# Side-chain replacements in a nanobody designed against a DUF3293 protein

The target was a DUF3293 domain-containing protein from *Nitrosomonas*. Its site combined a helical face, several strands and neighbouring loops.

Target sequence: MVLSVITSNLIASYRRTHYRVGAGCNSIFLCIDQYSESLAKFLAASKQSCAAIVSAYNPYSQLASNEENLEAHEQLRNLLQHRPYPIIESLNIDPTGQWPPEESLFVPGLDLNTGRSIGQQFNQNAIAWIDNEAIPRLILLR

Starting nanobody: EVQLVESGGGVVQPGGSLRLSCVASRIIVSSNIMAWYRQTPGNQRDWLATIDYDDITYYADSVKGRFTVSRDNAKNTVYLQMNSLRPEDTALYYCRDWRGSYWGQGTLVTVSS

The predicted pose of the binder on its target:
């Protein structure tokens, strides 16, 4: 058994993150371990039983430059479009202000194993994954 | 095309206050996540504050408690109230639609004795 290398302070940061999926009046607000009626309605309407939020920003929670983060985000977007997944832009916000906001992608239909693989490819410590209960779960990748 | 016009900058002494305004055209402030940034020469822009839908607000640690973001949807305007200003707050201040690539020209704030 391998203990996680992710500190409890980082895990707490991930758990408090606010996710804003999409834009305008149709946007969906998500928090880890909290049911979302808007998400449940979205999954039902799109006939999807799962989803993930994946990011390429700040690999391993080490602050990168704005330019490095934007390029990584474009690489993630291109990867998903070429496998063709539907994607929706999302924003990860630390409500304490300790971390600047991070762009991310909400990916309806992305299964857990594929979500883990993509998060690991982009050197992420965690992803948010959603099953059919419309409750985002924190998935540690290390 | 989208335009964001910042104003309200100026010269103020340490401990003073300023209120910045950002008037938007061709986007609806209430339908977008709006944010404030600042920049010193030679550095990238630093995030300061965000106002989300439903007027939920977020602040960087460096300004929390001193700065307040708000908006007036009838005027399509976002504000940044800056109190207890310090010399390190001297910068060019920008507003932005968070997901767009639109930056205004900025408004200069100088905090000096």
């Amino acid at each position: 058994m391998v203990l996680s290398v992710i500190t409890s302070n980082l895990i707490a940061s991930y758990r408090r993150t606010h996710y804003r999926v999409g834009a305008g009046c149709n946007s969906i607000f998500l928090c880890i371990d909290q049911y979302s009626e808007s998400l449940a309605k979205f999954l039902a309407a799109s006939k999807q039983s799962c989803a993930a939020i994946v990011s390429a920003y700040n690999p391993y929670s080490q602050l990168a430059s704005n330019e490095e983060n934007l390029e990584a985000h474009e690489q993630l977007r291109n990867l998903l479009q070429h496998r063709p997944y539907p994607i929706i832009e999302s924003l990860n916000i630390d409500p304490t202000g300790q971390w600047p906001p991070e762009e991310s992608l909400f990916v309806p239909g992305l299964d857990l194993n594929t979500g883990r693989s993509i998060g690991q490819q982009f050197n992420q410590n965690a992803i948010a994954w959603i099953d059919n209960e419309a409750i985002p779960r924190l998935i540690l990748l290390r | 095309e989208v335009q964001l016009v910042e104003s309200g900058g100026g010269v103020v002494q340490p401990g003073g206050s300023l209120r910045l305004s950002c008037v938007a055209s061709r986007i609806i402030v209430s339908s977008n996540i709006m944010a404030w940034y600042r920049q010193t020469p030679g550095n990238q822009r630093d995030w300061l504050a965000t106002i989300d839908y439903d007027d939920i607000t977020y602040y960087a640690d460096s300004v929390k408690g001193r700065f307040t973001v708000s908006r007036d949807n009838a005027k399509n305007t976002v504000y940044l109230q800056m109190n207890s200003l310090r010399p390190e707050d001297t910068a060019l201040y920008y507003c932005r639609d968070w997901r767009g690539s639109y930056w205004g020209q900025g408004t200069l704030v100088t905090v000096s004795s």

On the target, the strands presented charged Arg20, Glu89 and Glu103 alongside nonpolar Leu91 and Ile93. The helical face supplied Asn66 and Leu70, and the loops Gly22 to Gly24 and Pro101.

All structures and effects here were predicted, not measured. Numbering is sequential along each chain and follows no antibody scheme.

## Asn32Lys and Tyr53Trp

In the binder, Asn32 of CDR1 had no stable target contact, while Tyr53 of CDR2 lay against target Arg20, Ala23, Gly24 and Ser27, hydrogen-bonding to the Gly24 backbone. The double mutant was a better predicted binder and became the running best.

The pose shifted, with Trp53 hydrogen-bonding to the target's Gly22 backbone and reaching Ser90 and Leu91, and binder Asp54 engaging target Ala23 and Gly24. Lys32 found no steady partner. The larger indole may have been responsible, but neither replacement was tested alone.

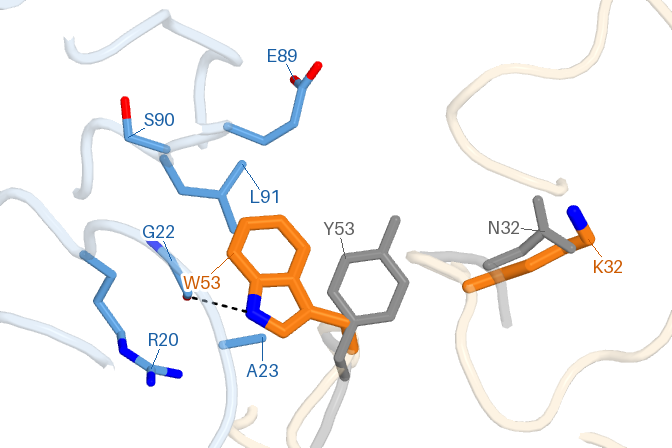
Tyr53Trp and Asn32Lys, with the old binder laid onto the new pose, showing old side chains in gray, new ones in orange and target residues, including Gly22, Ser90 and Leu91, in blue. Only one of the repeated predictions is pictured each time, with dashes for its possible hydrogen bonds; the discussion ignores those that don't recur across predictions.

## Thr50Pro

Thr50 in CDR2 rested on target Pro101. Proline was predicted to be deleterious and was discarded. It kept that contact, but binder Trp53 lost its hydrogen bond and its contacts with target Ser90 and Leu91, perhaps because proline distorted the backbone leading into the loop.

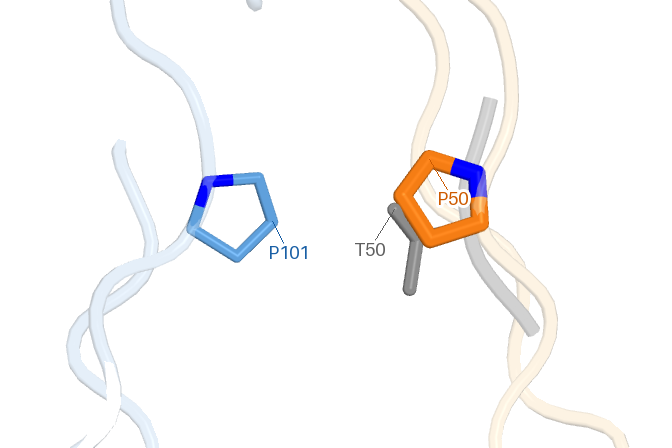
Thr50Pro beside target Pro101.

## Arg99Gly

Arg99 in CDR3 formed salt bridges with target Glu89 and Glu103 and touched Leu70, close to the like-charged Arg77. The mutant was a far poorer predicted binder. It could not be placed reliably on the target, suggesting that the salt bridges had helped anchor the complex.

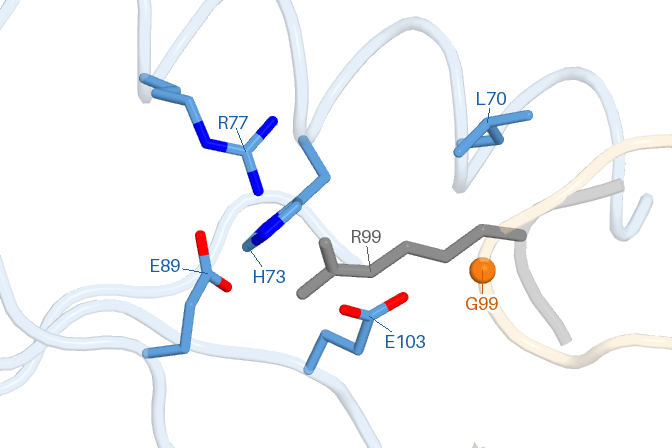
Arg99Gly with target Leu70, Arg77, Glu89 and Glu103.

## Asp52Glu and Arg99Tyr

Asp52 in CDR2 paired with target Arg20, as binder Arg99 did with the glutamates. Replacing both was predicted to be strongly deleterious. No dependable binding mode emerged. Loss of arginine's charge could account for this, so the effect of Glu52 remained unknown.

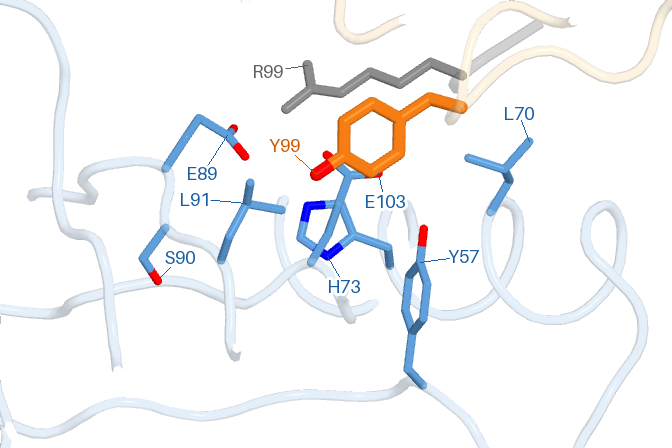
Arg99Tyr, laid onto the earlier design's pose, with target Leu70, Glu89 and Glu103.

## Asp54Ala

Asp54 in CDR2 made a salt bridge to target Arg20, touched Ala23 and hydrogen-bonded to the Gly24 backbone. Alanine gave a much poorer predicted binder. Its methyl group only grazed Arg20, and the missing polar interactions were the likely cost.

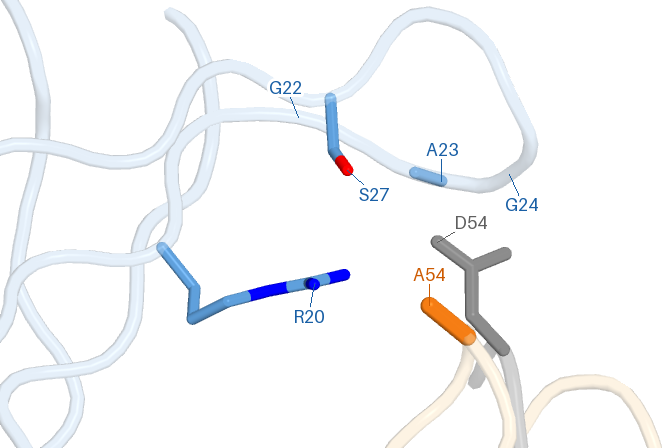
Asp54Ala with target Arg20, Ala23 and Gly24.

## Gly100Ser

Gly100 in CDR3 lightly brushed target Leu70. Serine was predicted to be beneficial and joined Lys32 and Trp53 in the running best. Its contact was equally marginal, but binder Arg96 exchanged a salt bridge with target Glu67 for a hydrogen bond to Asn66. Serine may have acted indirectly by restricting the loop's flexibility.

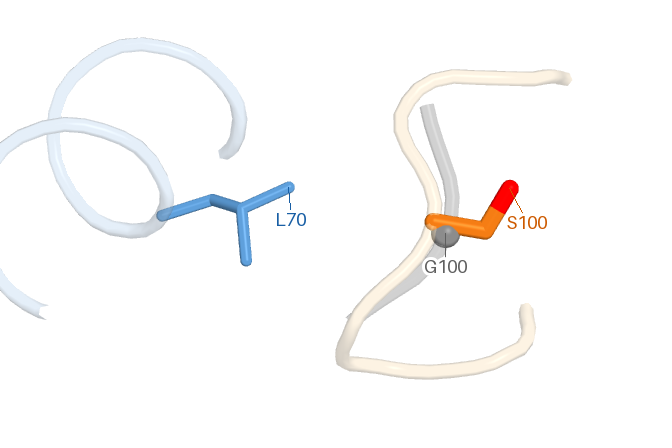
Gly100Ser beside target Leu70.

## Ile56Met

Ile56 in CDR2 leaned on target Arg20. The replacement was predicted to be neutral, and isoleucine stayed. Methionine scarcely reached Arg20, which suggested that close packing here mattered little.

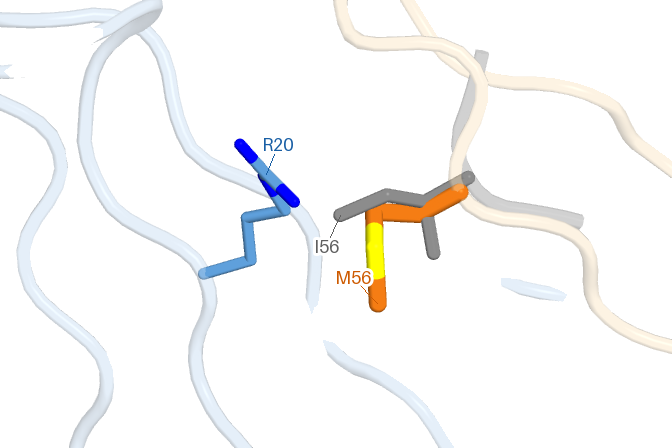
Ile56Met beside target Arg20.

## Asp54Pro and Ile56Arg

Both original CDR2 residues contacted target Arg20, and Asp54 also held Ala23 and Gly24. This mutant was a poorer predicted binder than the running best. Pro54 made no lasting contact, Arg56 lay against target Phe29, and binder Trp53 lost its bond to target Gly22. Removing aspartate plausibly contributed, although the two effects could not be separated.

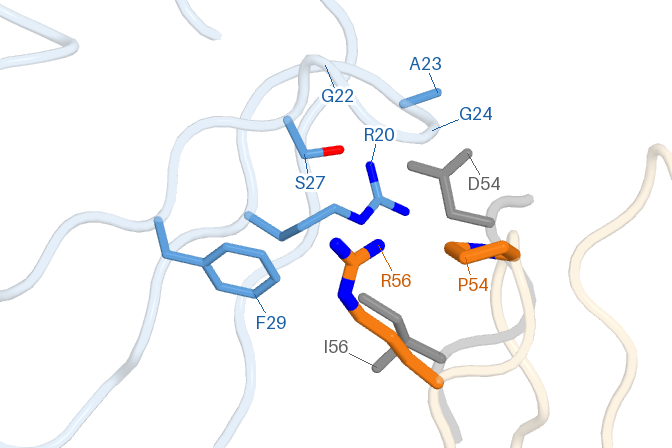
Asp54Pro and Ile56Arg with target Arg20, Gly24 and Phe29.

## Tyr58Trp

Tyr58 in CDR2 sat against target Ile93 and Pro101. Tryptophan was predicted to be highly deleterious. It kept Ile93 but traded Pro101 for Arg20 and Leu91, while binder Trp53 lost contact with target Ser90 and Leu91. The two bulky rings may have competed for one surface.

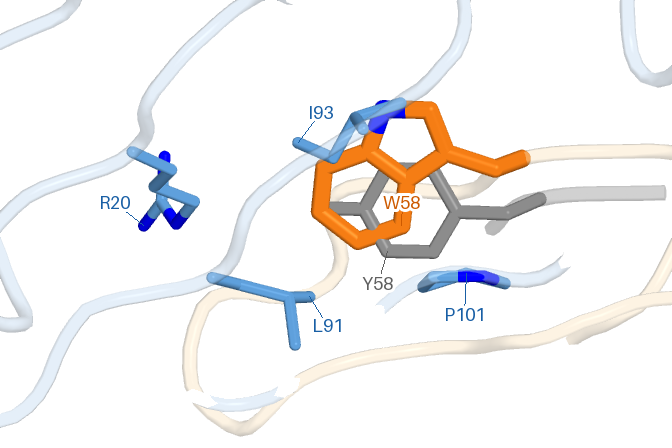
Tyr58Trp with target Arg20, Leu91, Ile93 and Pro101.

## Asp54Glu

This replacement added a methylene to the binder carboxylate side chain linking target Arg20 and Gly24. The result was a far poorer predicted binder. Glu54 retained the salt bridge but hydrogen-bonded to target Ser27 instead of Gly24. Charge alone was apparently insufficient, and aspartate's shorter reach seemed to suit the target loop.

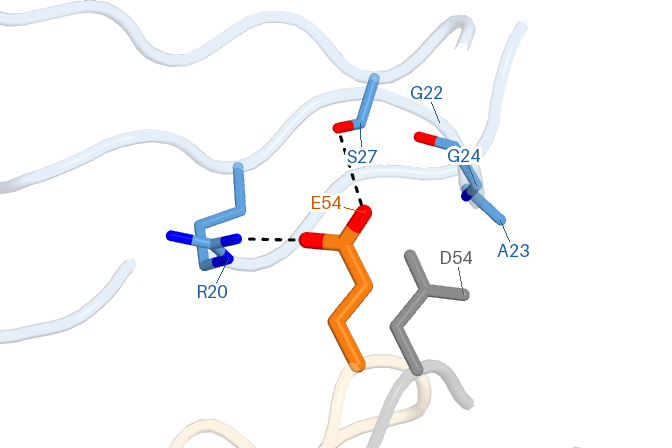
Asp54Glu with target Arg20, Gly24 and Ser27.

## Tyr58Asp

Aspartate replaced the binder ring that covered target Ile93 and Pro101. The change was predicted to be strongly deleterious. The mutant's position on the target was uncertain, but a short, charged side chain was probably ill suited to this nonpolar patch.

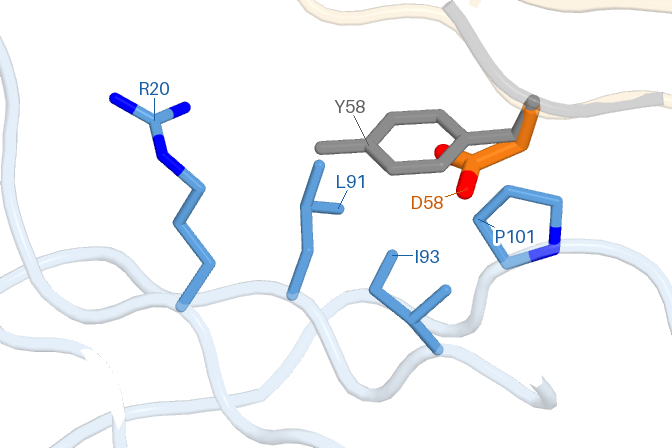
Tyr58Asp, laid onto the earlier design's pose, with target Ile93 and Pro101.

## Arg99Lys and Ser100Asp

In CDR3, Arg99 bridged target Glu89 and Glu103, while Ser100 skimmed Leu70. Together, the replacements were predicted to be deleterious. Lys99 kept the Glu103 salt bridge but not that to Glu89, and Asp100 made only glancing contacts. Binder Tyr37 and Arg96 lost their hydrogen bonds to target Asn66. Arginine's broad guanidinium group may span the glutamates better, though Asp100 could also have contributed.

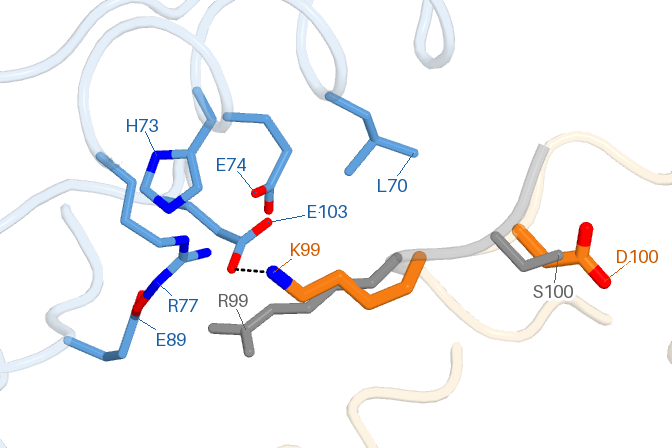
Arg99Lys and Ser100Asp with target Leu70, Glu89 and Glu103.

## Tyr58Asn

Binder Tyr58, the partner of target Ile93 and Pro101, was next changed to a neutral amide. This mutant was a much poorer predicted binder. Asn58 reached only Ile93, and binder Trp53 lost its hydrogen bond and part of its packing, suggesting a disturbance across CDR2.

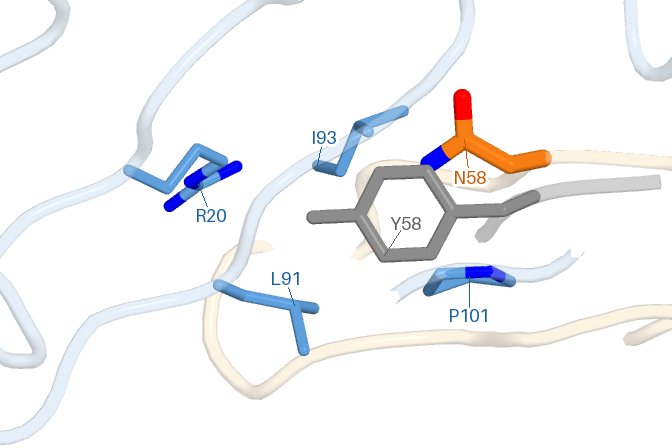
Tyr58Asn with target Leu91, Ile93 and Pro101.

## Tyr58Phe

Phenylalanine removed only the hydroxyl from the binder ring lying on target Ile93 and Pro101. The replacement was predicted to be strongly deleterious, and tyrosine stayed. Phe58 kept the same partners, so the contacts did not explain the result.

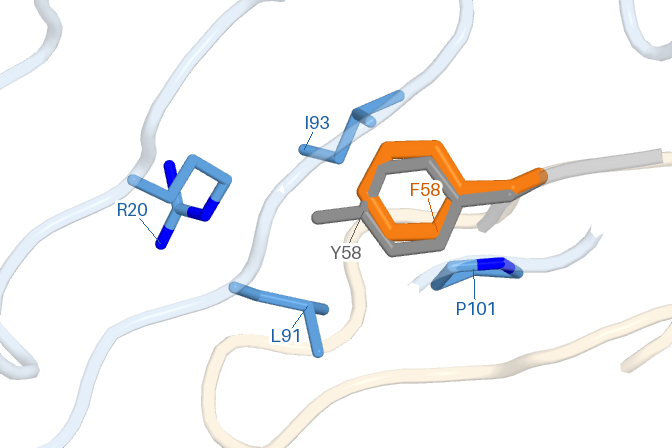
Tyr58Phe with target Ile93 and Pro101.

## Trp98Phe

Trp98 in CDR3 hydrogen-bonded to target Tyr57 and touched Pro101 and Glu103. The mutant was a better predicted binder and became the running best. Phe98 retained only the Glu103 contact. At target Asn66, binder Trp103 gained a contact while binder Arg96 lost its hydrogen bond. The smaller ring may have let CDR3 settle differently, but the contacts offered no clear explanation.

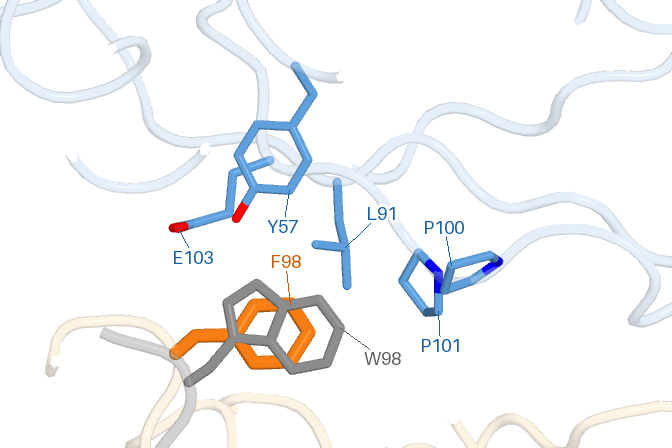
Trp98Phe with target Tyr57, Pro101 and Glu103.

## The final design and the target's preferences

The best design overall carried Asn32Lys, Tyr53Trp, Trp98Phe and Gly100Ser. It was a far better predicted binder than the starting nanobody, with a confidently modelled interface.

Final sequence: EVQLVESGGGVVQPGGSLRLSCVASRIIVSSKIMAWYRQTPGNQRDWLATIDWDDITYYADSVKGRFTVSRDNAKNTVYLQMNSLRPEDTALYYCRDFRSSYWGQGTLVTVSS

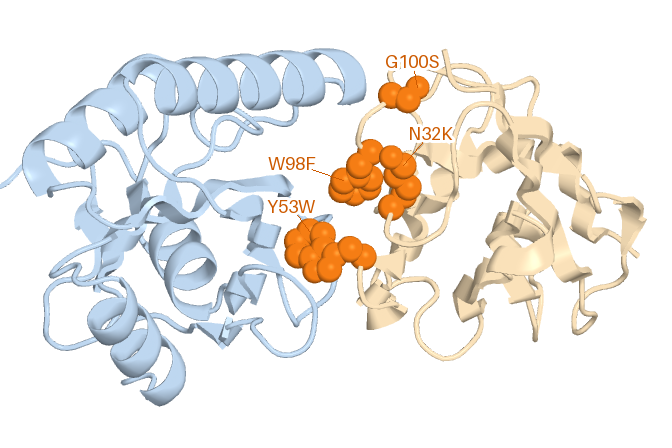
The final complex, with the target pale blue, the binder pale orange and side chains differing from the start as orange spheres.

The predictions favored an interface carried by CDR2 and CDR3. In CDR2, Asp52 and Asp54 faced target Arg20, and position 54 called for a short carboxylate that also reached the Gly24 backbone. Tryptophan at binder position 53, tested only with Lys32, spanned target Gly22 and Leu91. Position 58 called specifically for tyrosine over target Ile93 and Pro101, whereas position 56 tolerated methionine.

In CDR3, the predictions favored arginine at 99 to engage target Glu89 and Glu103, flanked by phenylalanine at 98 and serine at 100. They argued against proline at 50, removing or lengthening the carboxylate side chain at 54, losing the positive charge at 99, and replacing Tyr58, even with another aromatic residue.